Client: The target is the RusA family crossover junction endodeoxyribonuclease from Clostridioides mangenotii.

Target sequence: MKVEFTIPGECESKERPRFNKISGTVRTADKTRNFEEVVRLTYGRRHYFDDKPIVLTVNIYSKRPKKPKHIIPTKKDLDNMLKAVQDGLNGVAYKDDRYISDIHTSKRFSDNARIEVTIEDL

Starting binder: NEEEEKEEEFYSKLYLFGVAMYLAAQQLEQWREDPDNEDAREQFIDLMEKAREIFEKLLELLQ

Predicted complex (target, then binder):
């Protein structure tokens, strides 16, 4: 079984610490929570991978800034961005991350910010 | 503070509402192009129901 879908918009990253509202990062936890809801909304009523090993592919496309320093996005760590997608899929596409046997992931610039996801049973 | 949290929640939900409507429009277009596409029809209906639920929460936050 193979499911392919595209999440619209910019990818968030899984935020580690909670900061008070004095710091400019106080809204990051809310942004991550919203992003995970976007992942769930996008997946919708697609196939549920029940109690089986899965291969997860997550290709992340971020908008290029006007003067990029590098050929890839560097503001957010790829592993934290991947974690946000995985957490959004928990309970909707599969029971939890322990069933993921393989992950393929990348981040690139694109004029069309989006996340292309493939879930396939092993 | 509670008023800032309520305002943040409102704009957060407003964003989710916009995404749900955008995704619904995509499914609606696919269904219109192929009326036998039952997956697109089901997804469109589901997204519209979720959008309604979010809209109701937006109204609650305005009170």

Consultant: All structures and binding effects here are predictions from computer models of the interface, not measurements.

Client: The first round is Q27H, in the binder's first helix. Q27 only grazes the target's R46. What happens?

Consultant: The substitution is predicted to be harmless. H27 grazes R46 too, so neither side chain seems to contribute much. The starting binder remains the parent sequence.

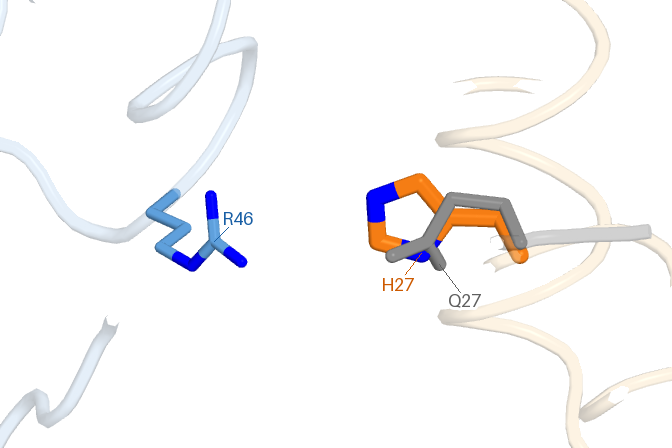
Q27H near the target's R46, with the old side chain in gray, the new one in orange and target residues in blue. Throughout, dashed lines are the polar contacts of just the one model drawn; the text follows the consensus of the predictions, so the two can differ.

Client: Y22, in the same helix, rests against the target's P8. What about Y22H?

Consultant: Predicted affinity falls. H22 has no lasting contact with the target. Aromatic rings often stack well on proline, and the smaller, more polar histidine probably covers it less well.

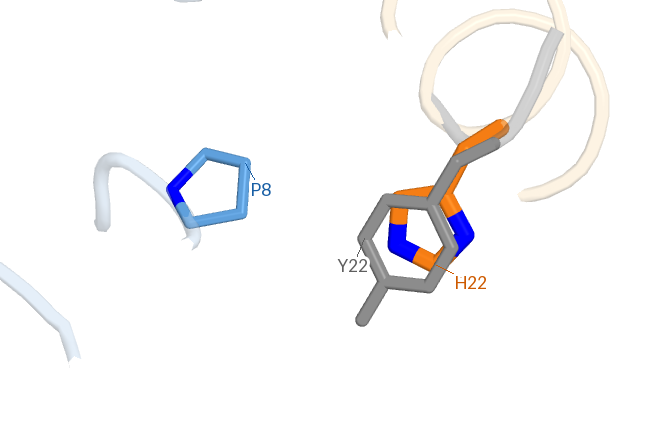
Y22H with the target's P8.

Client: The binder's L23 nestles among the target's P8, L41 and T42. How does L23K fare?

Consultant: It is expected to be a much weaker binder. The model cannot place it on the target with confidence, so there are no reliable new contacts. Burying a charge in this largely nonpolar patch is probably costly.

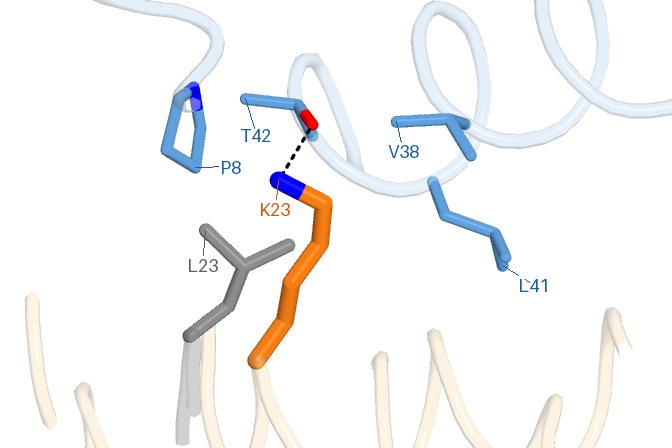
L23K with the target's P8, V38, L41 and T42.

Client: And L23F, putting an aromatic ring where leucine meets those same residues?

Consultant: That is predicted to impair binding severely, again leaving the binder's placement uncertain. Being hydrophobic is apparently not enough, and the broad, rigid ring may not fit where leucine does.

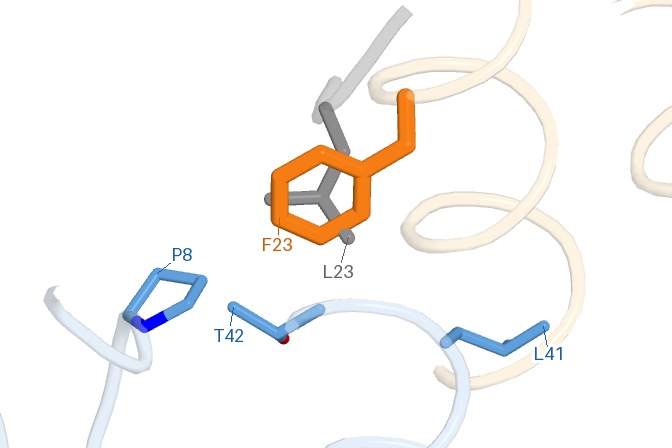
L23F with the target's P8, L41 and T42.

Client: In the binder's second helix, Q43 lies against the target's R45 and hydrogen-bonds to its backbone. What does Q43F do?

Consultant: It is expected to hurt. F43 touches the target's G44, but its ring cannot make that hydrogen bond. Elsewhere, the binder's L16 reaches the target's L41, and its D46 forms a salt bridge with R45. These gains apparently fail to cover the loss.

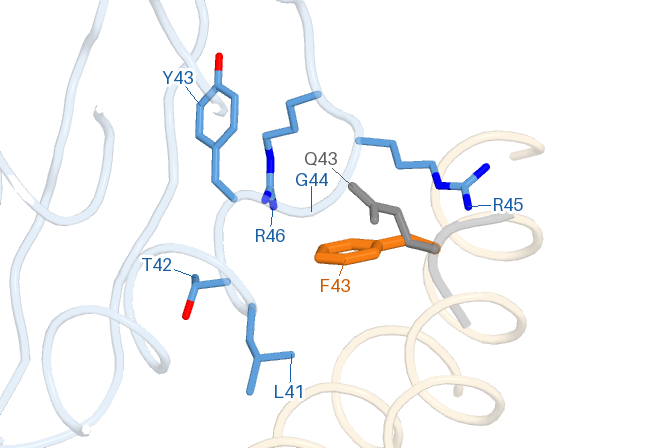
Q43F with the target's L41 through R46.

Client: The binder's D46 also leans on the target's R45. What about D46F?

Consultant: Predicted affinity rises sharply. F46 covers both G44 and R45 in the target's loop, and the binder's Q43 gains contact with R46. Glycine leaves its backbone exposed and arginine offers a long, partly nonpolar side chain, so a flat ring plausibly suits both. D46F joins the parent sequence.

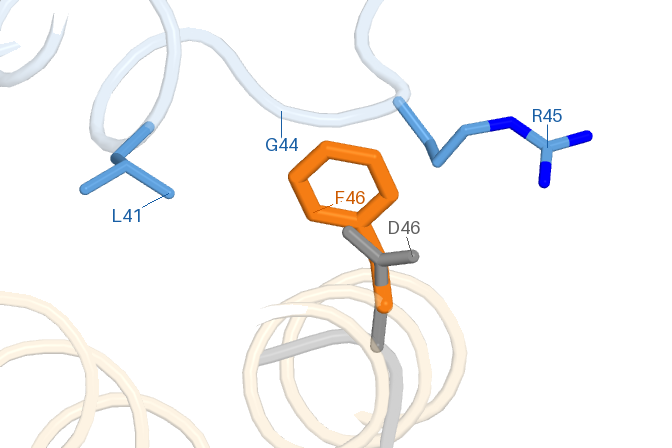
D46F with the target's L41, G44 and R45.

Client: The binder's E33 has no regular contact with the target. Does E33A matter?

Consultant: It is predicted to be harmless. A33 also stays clear of the target, which probably explains the lack of effect. The parent sequence keeps E33.

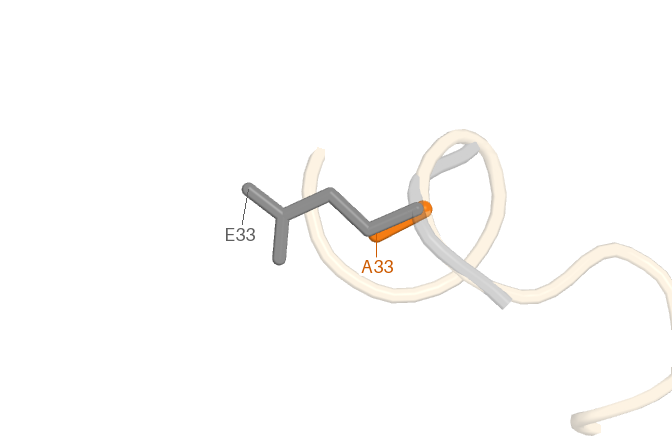
E33A, with no target residue close enough to be drawn.

Client: In the parent sequence, Y15 of the first helix lies against the target's N34. How does Y15L do?

Consultant: It is expected to hurt badly. L15 makes no sustained contact, and the neighboring binder residue L16 loses its own contact with N34. Tyrosine's long ring may both reach N34 and help seat this part of the helix.

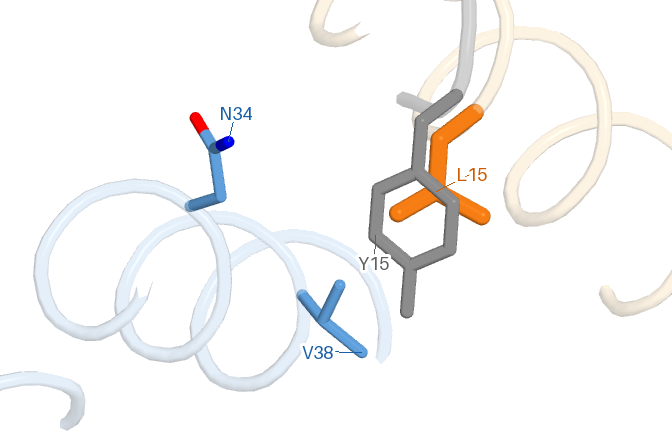
Y15L with the target's N34 and V38.

Client: Back at the binder's L23, which touches the target's P8, L41 and T42, what does L23E do?

Consultant: Predicted affinity falls steeply, and no trustworthy binding arrangement emerges. With both charges and a larger ring disfavored, the site seems to need leucine's shape as well as its nonpolar character.

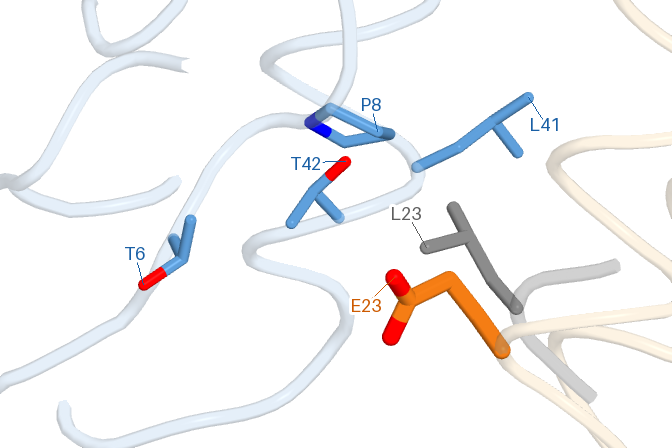
L23E with the target's T6, P8, L41 and T42.

Client: What about Y15T, where the binder's tyrosine meets the target's N34?

Consultant: This is expected to be a far weaker binder. T15 only brushes N34, and the binder's Q43 loses contact with the target's R46. Like leucine, threonine is probably too short to stand in for tyrosine, despite its hydroxyl.

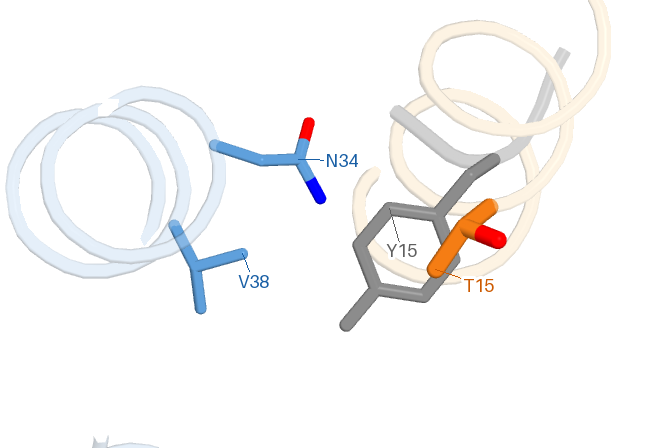
Y15T with the target's N34 and V38.

Client: Y22W gives the binder a larger ring where tyrosine rests on the target's P8. What is the result?

Consultant: It is predicted to be very harmful. W22 still rests on P8, so the contacts do not explain the drop. Together with histidine, it suggests a preference for tyrosine's particular size and shape.

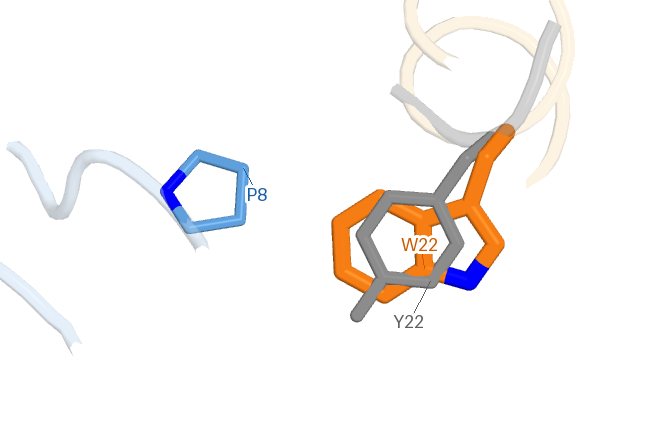
Y22W with the target's P8.

Client: The binder's Q43 now hydrogen-bonds to the backbone of the target's Y43 and R45, and touches G44 and R46. What about Q43H?

Consultant: The substitution is predicted to impair binding. H43 lies against R45 and R46, but the backbone hydrogen bonds are gone. Histidine can form such bonds, though its ring may not present them at the angles glutamine's flexible amide can.

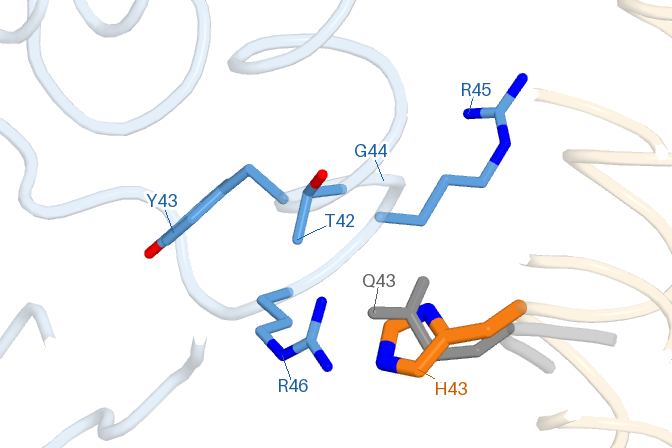
Q43H with the target's T42 through R46.

Client: L16, in the binder's first helix, sits against the target's N34 and E37. How does L16M fare?

Consultant: Predicted affinity falls a long way. M16 keeps those contacts and adds V38 and L41, so the contacts alone do not account for it. Perhaps the flexible methionine fits less snugly than branched leucine. Touching more of the target need not mean a better predicted binder.

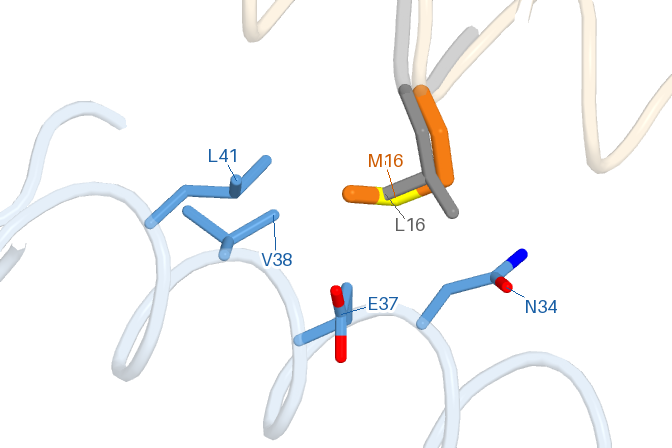
L16M with the target's N34, E37, V38 and L41.

Client: D39, in the binder's second helix, has no consistent partner on the target. What does D39L do?

Consultant: It is predicted to be helpful. L39 settles against the target's R46, probably along the nonpolar part of that side chain. The binder's Q43 gives up its own contact with R46 and gains a hydrogen bond to the backbone of the target's T42, which may contribute too. The parent sequence now carries D39L and D46F.

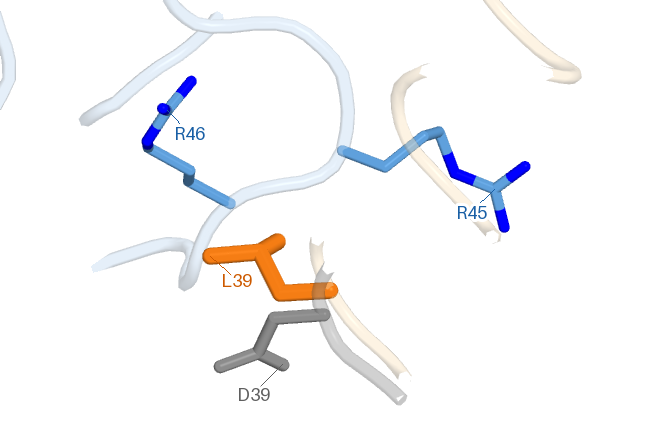
D39L with the target's R45 and R46.

Client: In this parent sequence, the binder's Y15 still touches the target's N34. What does Y15L do here?

Consultant: It is expected to hurt, though less than before. L15 again fails to keep hold of the target. The binder's E8 gains a salt bridge to the target's R27, and its S12 a backbone hydrogen bond to N34. These may soften the loss without replacing the tyrosine.

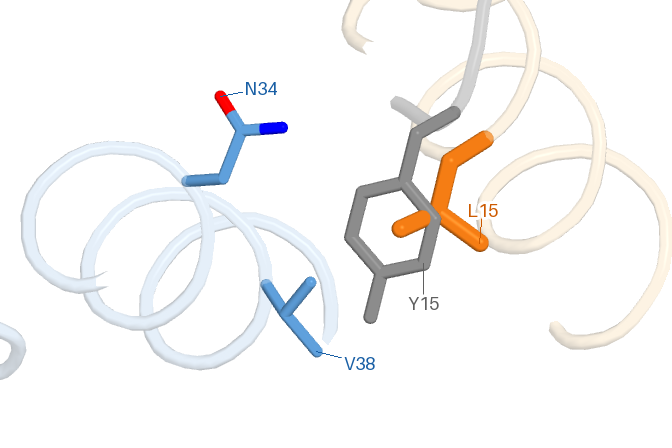
Y15L with the target's N34 and V38.

Client: The binder's E42, in the second helix, just skims the target's R45. What about E42D?

Consultant: This round is predicted to be neutral. D42 keeps the negative charge and the same glancing contact, so side-chain length seems to matter little here. The parent sequence stays as it is.

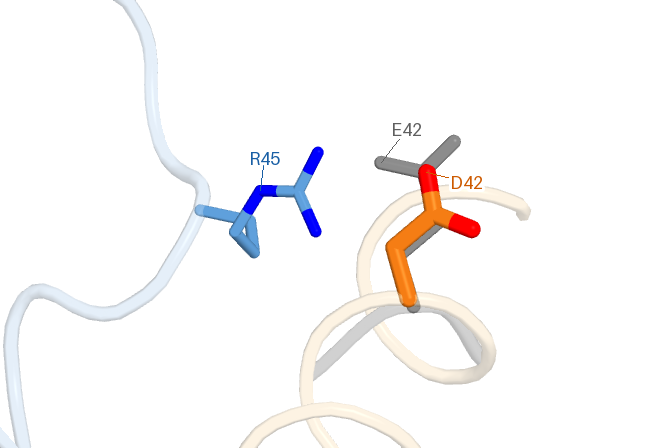
E42D with the target's R45.

Client: The binder's Q43 now hydrogen-bonds to the backbone of the target's T42, Y43 and R45, and touches G44. How does Q43S do?

Consultant: It is expected to be a weaker binder. S43 only grazes R45 and is probably too short to reach the backbone. Phenylalanine, histidine and serine all lose the hydrogen bonding, which points to it as glutamine's main contribution.

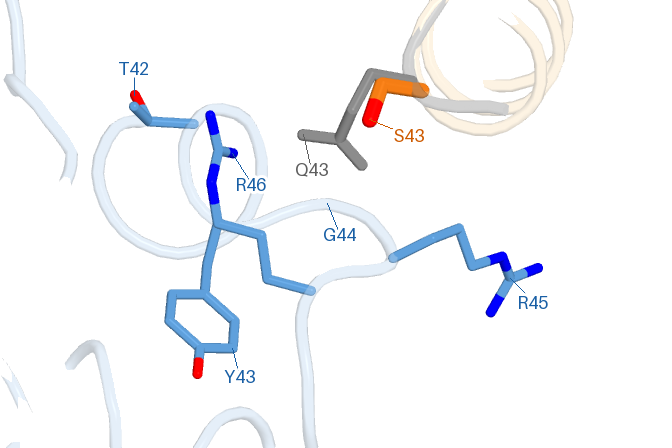
Q43S with the target's T42 through R46.

Client: S12, in the binder's first helix, hydrogen-bonds to the target's N34. What happens with S12D?

Consultant: Predicted affinity falls. D12 keeps a hydrogen bond to N34 and presses against it, but brings a negative charge close to the target's D30. Repulsion between the aspartates is the likely cost.

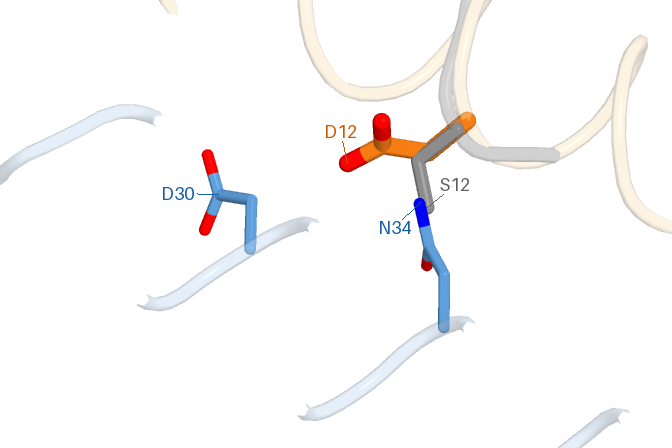
S12D with the target's D30 and N34.

Client: The binder's F46 covers the target's G44 and R45. What about F46N?

Consultant: It is predicted to be harmful. N46 touches R45 and hydrogen-bonds to it, but leaves G44 uncovered. Aspartate lacked that contact too, suggesting that broad coverage of this loop is worth more than a polar partner for the arginine.

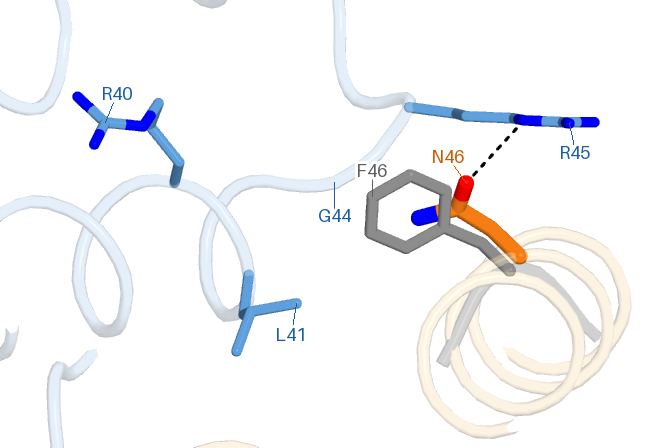
F46N with the target's R40, L41, G44 and R45.

Client: Which design comes out best overall?

Consultant: The starting binder with D39L and D46F. It is expected to be a much stronger binder than the start, and its modelled interface is a confident one.

Final sequence: NEEEEKEEEFYSKLYLFGVAMYLAAQQLEQWREDPDNELAREQFIFLMEKAREIFEKLLELLQ

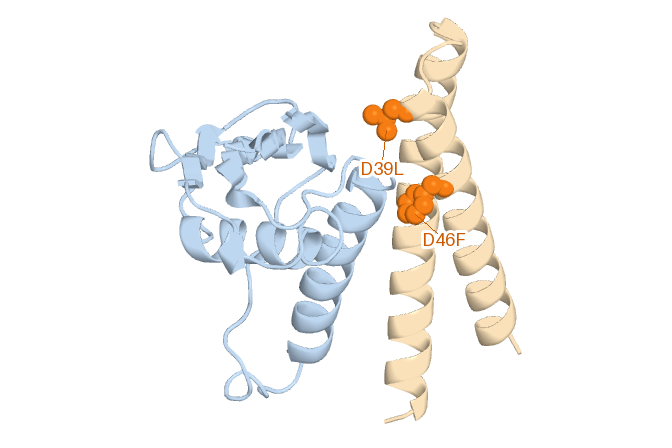
The final complex, with the target in pale blue, the binder in pale orange and the side chains that differ from the start as orange spheres.

Client: What does this target want from a binder?

Consultant: Along the binder's first helix, the predictions favor closely fitted side chains. They prefer leucine at 23 against the target's P8, L41 and T42, tyrosine at 22 on P8, tyrosine at 15 on N34, and leucine at 16 against N34 and E37. At 12, neutral serine supplies a hydrogen bond to N34 without adding charge near D30.

On the second helix, they favor glutamine at 43 to hydrogen-bond with the target's backbone, flanked by hydrophobic residues: phenylalanine at 46 over G44 and R45, and leucine at 39 against R46. Although that target loop is positively charged, both predicted gains come from replacing an aspartate with a nonpolar side chain.

The binder's V19 also contacts the target's V38, and its L47 and K50 contact L41, but these are untested. Binder positions 27, 33 and 42 appear indifferent to the substitutions tried.

The predictions argue against charge or extra bulk at 23, swapping the tyrosine at 22 for another ring, shortening 15, methionine at 16, negative charge at 12, small polar residues at 46, and losing the backbone hydrogen bonds from 43.